# Refining a minibinder against the mannitol repressor

The target is the mannitol repressor, a bacterial protein. The site is a mostly helical surface, with flanking loops, that mixes aromatic, aliphatic and polar side chains.

Target sequence: MESKGRILQGKELDRYFEIFDNLSIFHNQFNSEDNDRAIVIVGLAYIEDLLLNILESFFPSDSKTVDRLLSYSGVLGTANSKICMIYSLGFIDKTVMQDLEKVTQIRNKFAHKTDISFEDDFIIKLCKELKWHEASMMMKTPEIATAKDIFKVNINTLVSHLSGIASIAKGEKRKLKESHE

The starting binder has 65 residues and meets the site mainly through its second and third helices.

Starting sequence: DLSKYEEEFKKVAEELIKKGLDNAREIIRKALKKIVEENPNLTEEELFLVFIVLFSIRDIIEIFR

Predicted starting complex, target first:
């Protein structure tokens, strides 16, 4: 391979630090949020944008049929349907899929109840079942960590992972078959 | 998958705790350059994953203290 003697500098290094700066904008806004509902709604808005971006990166460009499939009312319009598709395409493992399902479940509870918080037993239980931040960072969640802090760290690690998956999906992009007649 | 970089990740975490999160950009820049120089066979996908772990260390320190 032609990797020997590689030095990370110039435009390649600048690209990584452009990514760093963009992720820092999300990090600063998200991690400073104290309102429980806002944390959940904003966090899942980022997750859903990334799920959409992965599928748009994989599916053919300039396709009204793909646009209809991915639209809010389309077959792949919900977070759960996108998660299932991305897993079935082999882009994410079972741990990531299960965590995405759990954080979506948490978001759905917050969307439908006005008095819910990270102090609710059901929310705490789901947060303590999250695994991806431990797996991806080779760590154990501290015993004293609150459900809110676990959720925040988990969302950040999911966002970071899904950002990388979008790049992989773009490299595997499908093309529409052309009609021969 | 990235376990061979675990020692470097631990050093970054220690340095962030010691020097503070305002230094994260430079600490991560230095670590990323070191890993690439010591591992010239890194694929672009592996390099991106290394970068994401390095970036995420600051989130863990900030949130879990």
């Amino acid at each position: 391979m032609e990797s020997k003697g590689r030095i990370l500098q110039g435009k390649e290094l600048d690209r990584y630090f452009e990514i760093f700066d963009n992720l820092s904008i999300f990090h600063n806004q998200f991690n400073s949020e104290d309102n429980d509902r806002a944390i959940v709604i904003v966090g899942l808005a980022y997750i859903e944008d990334l799920l959409l971006n992965i599928l748009e990166s994989f599916f053919p460009s300039d396709s009204k049929t793909v646009d209809r499939l991915l639209s809010y009312s389309g077959v792949l319009g919900t977070a759960n349907s996108k998660i299932c598709m991305i897993y079935s395409l082999g882009f994410i493992d079972k741990t990531v899929m299960q965590d995405l399902e759990k954080v979506t479940q948490i978001r759905n509870k917050f969307a439908h109840k006005t008095d819910i918080s990270f102090e609710d037993d059901f929310i705490i239980k789901l947060c303590k079942e999250l695994k991806w931040h431990e797996a991806s960072m080779m760590m154990k969640t501290p015993e004293i960590a609150t459900a809110k802090d676990i959720f925040k760290v988990n969302i950040n690690t999911l966002v970071s992972h899904l950002s990388g998956i979008a790049s992989i999906a773009k490299g595997e992009k499908r093309k529409l078959k052309e009609s021969h007649e | 998958d990235l376990s061979k970089y675990e020692e470097e990740f631990k050093k970054v975490a220690e340095e962030l705790i010691k020097k503070g999160l305002d230094n994260a950009r430079e600490i991560i820049r230095k670590a990323l350059k070191k890993i690439v120089e010591e591992n010239p066979n890194l694929t672009e996908e592996e390099l991106f994953l290394v970068f994401i772990v390095l970036f995420s260390i600051r989130d863990i320190i900030e949130i879990f203290r």

Nothing here is measured: the structures and all effects on binding are computed. Every substitution is in the binder, and each variant is compared with the parent sequence, the best design up to that point.

## Helix 2, the following loop and the start of helix 3

The binder with E44A should bind the target less avidly than the parent sequence. E44, early in helix 3, only grazes target Y16, and with alanine the complex can no longer be modelled reliably. So slight a contact does not explain the loss. E44 stays.

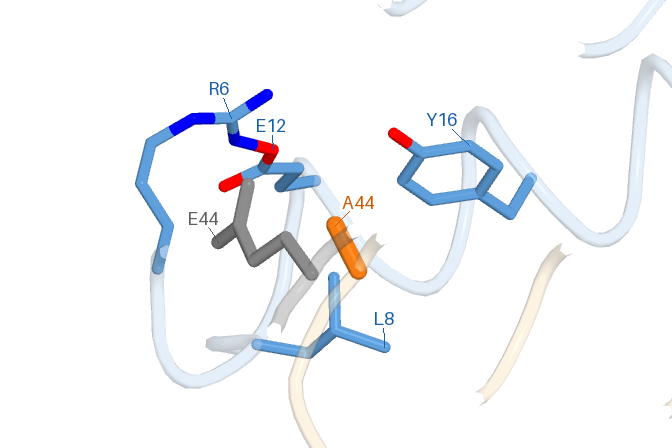
E44A near target R6, L8 and Y16, with the old side chain gray, the new one orange and target residues blue. Each close-up shows one of several predicted models, with close polar atoms joined by dashes; the description keeps to bonds found in a majority of the models.

When L32T is applied, contact with the target should weaken. L32 in helix 2 rests against target L8 and Y16, whereas the threonine variant has no dependable placement. A shorter, polar side chain probably covers this hydrophobic patch poorly, and leucine is kept.

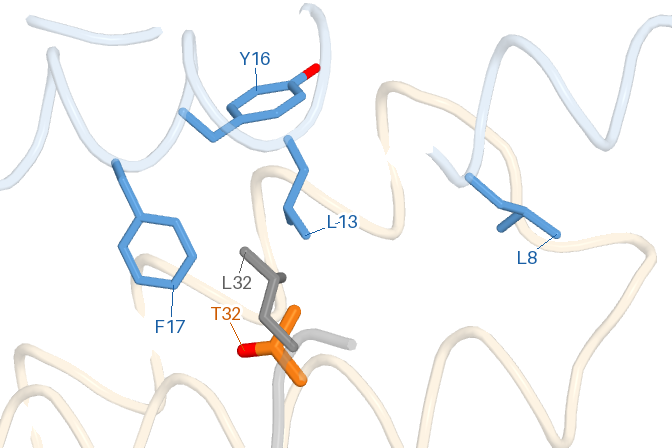
L32T with target L8, L13, Y16 and F17.

The predicted effect of N41E on binding is positive. Neither asparagine nor glutamate at this loop position touches the target consistently, and binder F48 loses its contact with target S163, so the contacts do not account for the gain. N41E enters the parent sequence.

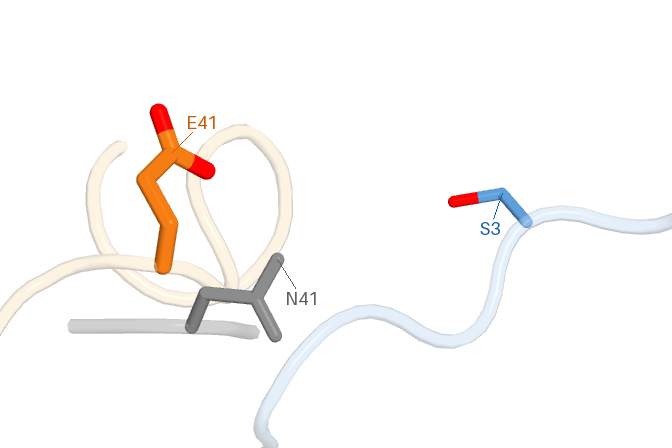
N41E with target S3.

## The faces of helices 2 and 3

The E45D/I52V/F55L variant looks, in the model, like a worse binder than the parent sequence. All these positions lie in helix 3. Aspartate gives up E45's contact with target I168, while valine preserves I52's contact with target S160. F55 spans target F20, L23, S24 and H27, but leucine reaches only F20 and L23, and binder D59 loses its hydrogen bond to target N31. Shorter side chains may leave gaps, though their effects cannot be separated here. None is kept.

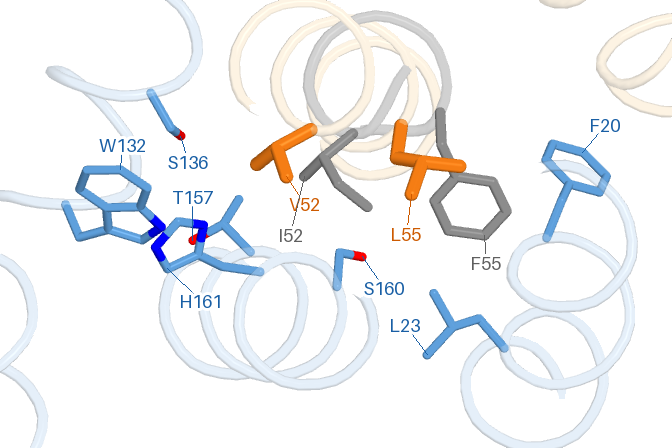
F55L and I52V with target F20, L23, T157 and S160.

The I28Q variant's predicted affinity for the target decreases sharply. I28 in helix 2 leans on target F17, and glutamine leaves the binder without a reliable position. An amide may be a poor partner for that ring in this arrangement of the helices. The variant is dropped.

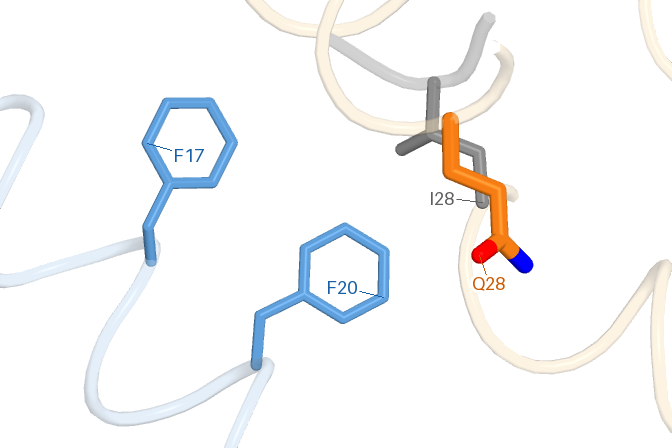
I28Q with target F17 and F20.

Here L42I/F55L/S56G is examined, and predicted binding is diminished by it. Loop residue 42 keeps its backbone hydrogen bond to target R6. In helix 3, L55 again misses target S24 and H27, and glycine reduces S56's packing against target M137 to a light brush with M137 and T157. Glycine also tends to destabilize helices, but no single substitution can be blamed. The parent sequence stands.

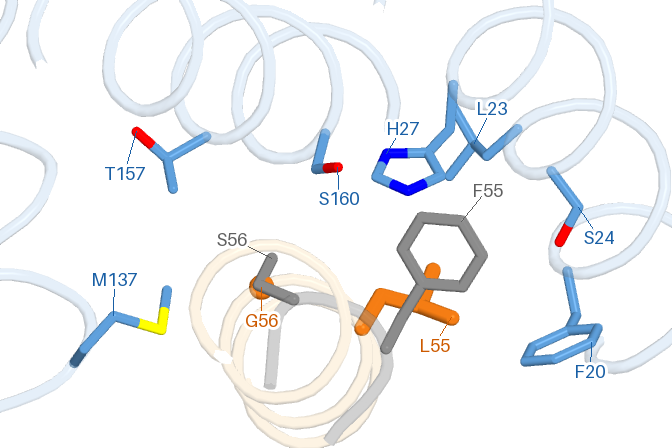
F55L and S56G with target F20, L23, H27 and M137.

The binder with F48I should bind about as avidly as the parent sequence. F48 in helix 3 contacts target I19 and G164; isoleucine keeps G164 and trades I19 for Y16 and I168. One set of hydrophobic contacts seems to replace another. The bond from binder D59 to target N31 also disappears with no evident net cost, while binder E62 gains one to target H27. F48 is retained.

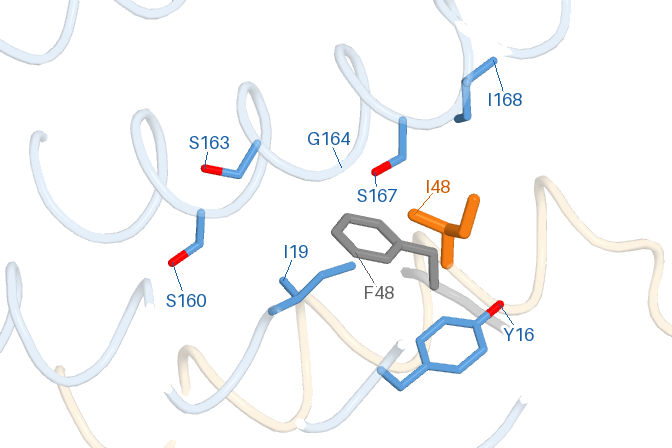
F48I with target Y16, I19, G164 and I168.

When F55L is applied alone, contact with the target should weaken. Leucine holds on to target F20 but releases L23, S24 and H27, and binder D59 again parts from target N31. This isolates a substitution shared by the earlier combinations and suggests that the broad phenyl ring fills its place better than a branched chain. F55 stays.

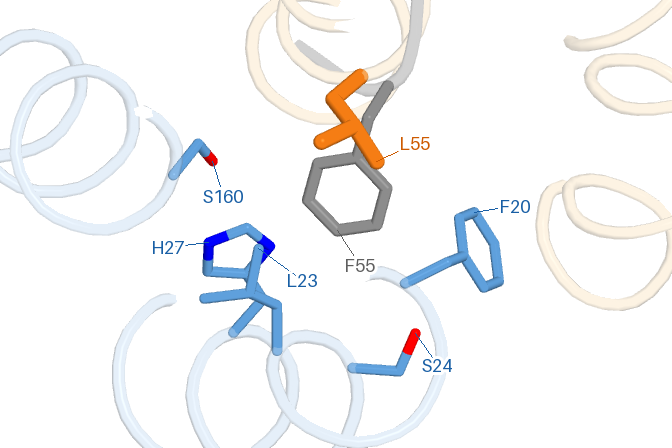
F55L with target F20, L23, S24 and H27.

The computed effect of L42I/F55L on binding is negative. L55 again reaches only target F20, and residue 42 loses its backbone bond to target R6. Since F55L is unfavorable alone, this says little about L42I. The pair is discarded.

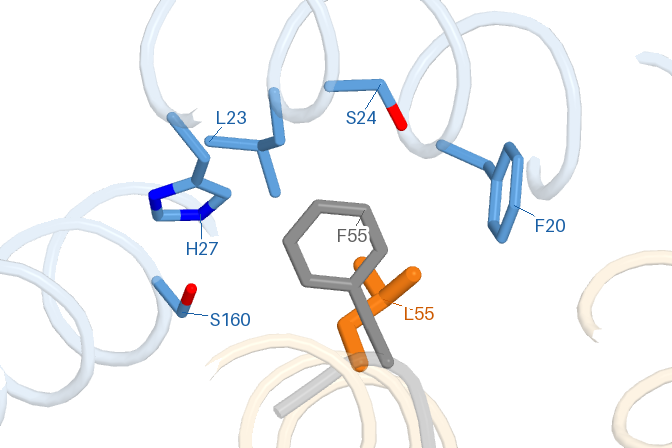
F55L, from the L42I/F55L variant, with target F20, L23 and H27.

## The helix 2 side and its junction with helix 3

The R29K/L42I variant looks like a better predicted binder than the parent sequence. In helix 2, lysine lies against target L13 and F17 just as arginine does, presumably using its hydrocarbon stem. I42 keeps the backbone bond to target R6. These unchanged contacts neither explain the gain nor show which substitution supplies it. Both are carried forward.

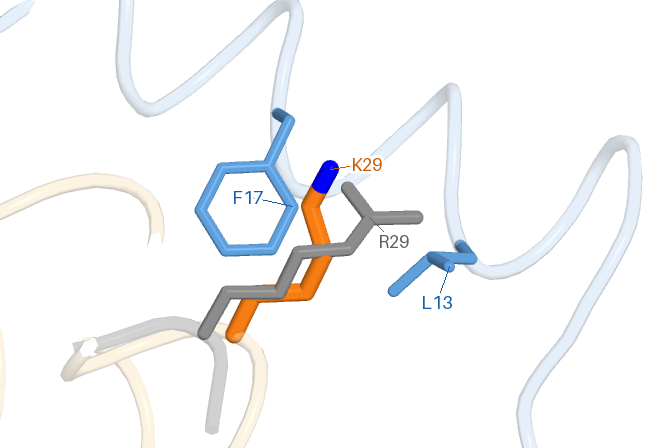
R29K with target L13 and F17.

The R25M/I28Q/V53I variant's modelled affinity for the target increases. The binder settles into a different position. In helix 2, R25's contacts with target F17 and F20 and its salt bridge to D21 give way to methionine against S24, and residue 28 moves from target F17 to F20. In helix 3, residue 53 exchanges target M137 for a faint contact with S136. Binder K29 takes over the salt bridge, while binder L32 leaves target L8 and gains F20.

I28Q is strongly unfavorable alone in an earlier parent, so its effect apparently depends on its surroundings. The substitutions join the parent sequence as a group, with no individual credit.

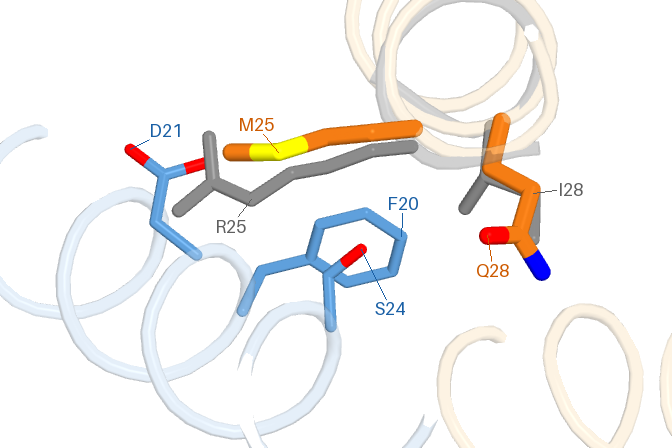
R25M and I28Q with target F20, D21 and S24, with the old binder superimposed on the new pose.

Here E44L is examined, and predicted binding is enhanced by it. In the repositioned binder, E44 forms a salt bridge and a backbone hydrogen bond with target R6, touches L8 and Y16, and hydrogen-bonds to Y16 and S167. Leucine retains only the packing against Y16. Elsewhere, binder I52 and I53 gain target M137, and binder L2 gains M138.

Polar groups pay to shed water, so their bonds may be worth less than they appear. Leucine may cover the tyrosine ring more cheaply, with a bulk that alanine lacks, although E44A is tested in a different parent. E44L is adopted.

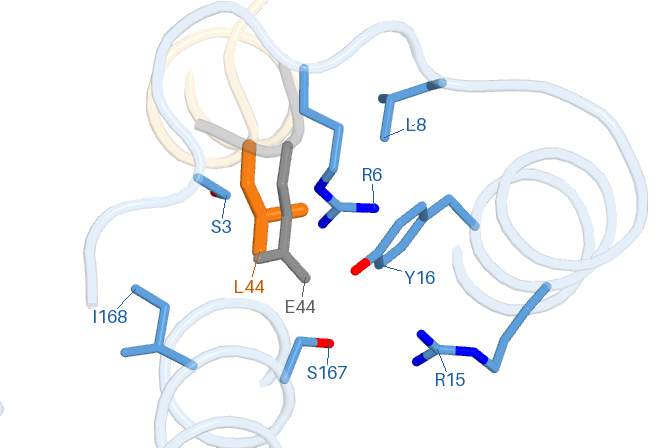
E44L with target R6, L8, Y16 and S167.

## Along helix 3 and at the interface rim

The binder with D59A should bind far less avidly than the parent sequence. D59 in helix 3 hydrogen-bonds to target H27, N31 and N156 and lies against V153; alanine merely touches N156. The carboxylate probably ties these polar groups together, which a methyl group cannot do. D59 stays.

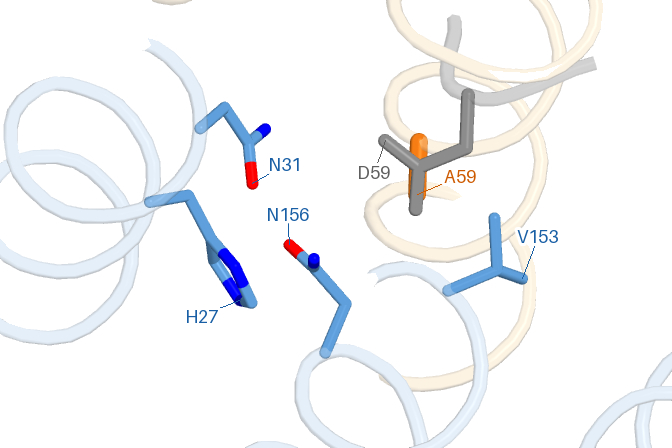
D59A with target H27, N31, V153 and N156.

When F55Y is applied, contact with the target should weaken greatly. F55 nestles among target F20, L23, S24 and H27, with a backbone hydrogen bond to H27. Tyrosine keeps only S24, and neighboring contacts rearrange. The pocket seems to have no room or partner for the added hydroxyl. Phenylalanine is kept.

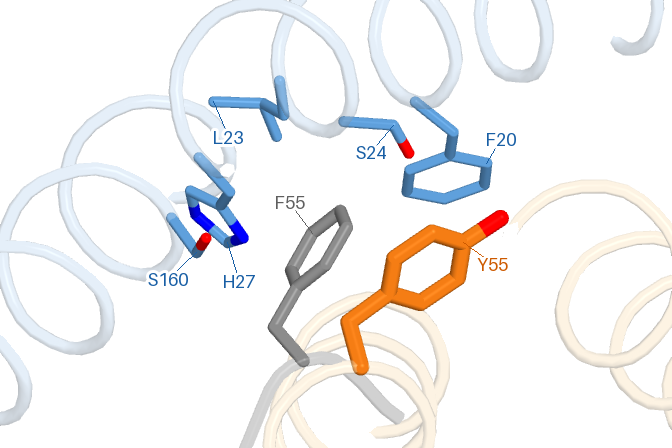
F55Y with target F20, L23, S24 and H27.

The predicted effect of K10D/M25P on binding is roughly neutral. Position 10 in helix 1 makes no lasting target contact in either form. M25 lies against target S24, I25 and N28, whereas proline only skims S24 and N28. Gains by binder I63 and F64 may offset this and the losses at binder I52 and I60. The parent sequence is unchanged.

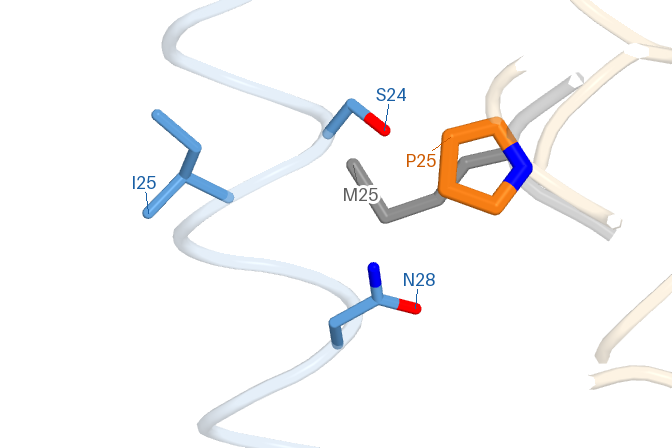
M25P with target S24, I25 and N28.

The E45D/F48I/F55L variant looks, by prediction, like a far worse binder than the parent sequence. D45 touches target K4, where E45 has no stable partner. I48 loses target Y16, I19 and S163, keeping G164 and adding I168. L55 retains phenylalanine's neighbors but loses the backbone bond to target H27. Removing both rings may loosen the fit of helix 3, though the loss cannot be apportioned. None is kept.

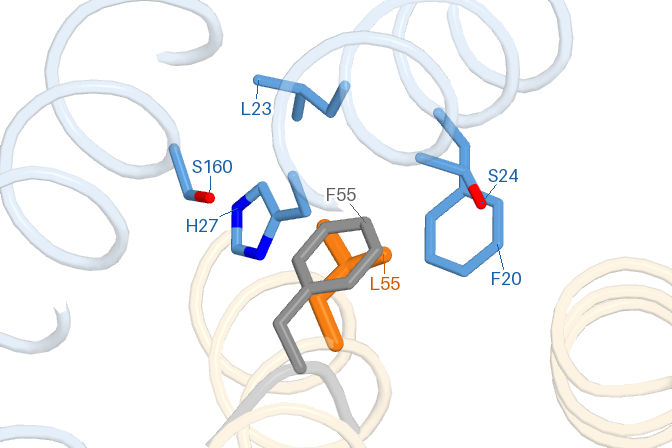
F55L, from the E45D/F48I/F55L variant, with target F20, L23, S24 and H27.

## The interface as a whole

The best design carries R25M/I28Q/R29K/N41E/L42I/E44L/V53I. It is predicted to bind far better than the starting binder, and its interface is modelled with confidence.

Final sequence: DLSKYEEEFKKVAEELIKKGLDNAMEIQKKALKKIVEENPEITLEELFLVFIILFSIRDIIEIFR

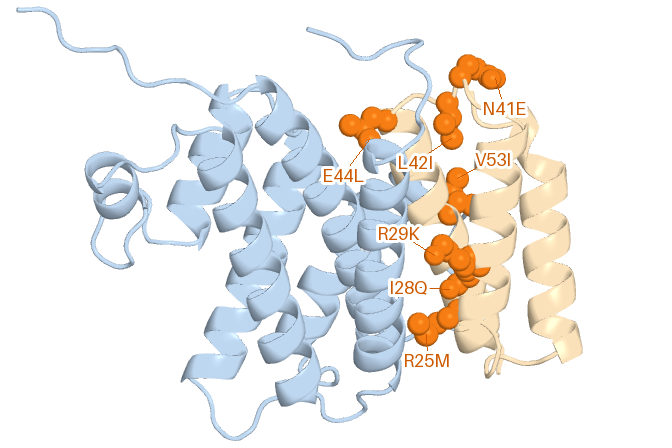
The final complex, with the target pale blue, the binder pale orange and side chains that differ from the start as orange spheres.

The predictions favor a binder anchored by helix 3. Position 55 needs phenylalanine against target F20, L23, S24 and H27: every variant with leucine or tyrosine there fares worse. Position 59 favors aspartate over alanine amid target H27, N31 and N156.

Around these anchors, the models favor hydrophobic cover of the target's aromatic residues, with leucine at binder position 44 against Y16 and at 32 against F17 and F20. Alanine at 44 and threonine at 32 are best avoided. Binder position 48 tolerates isoleucine as a lone change, and binder I52, I53 and I60 cover target M137. On helix 2, K29 pairs with target D21, while Q28 is supported only in the repositioned binder that also carries M25 and I53.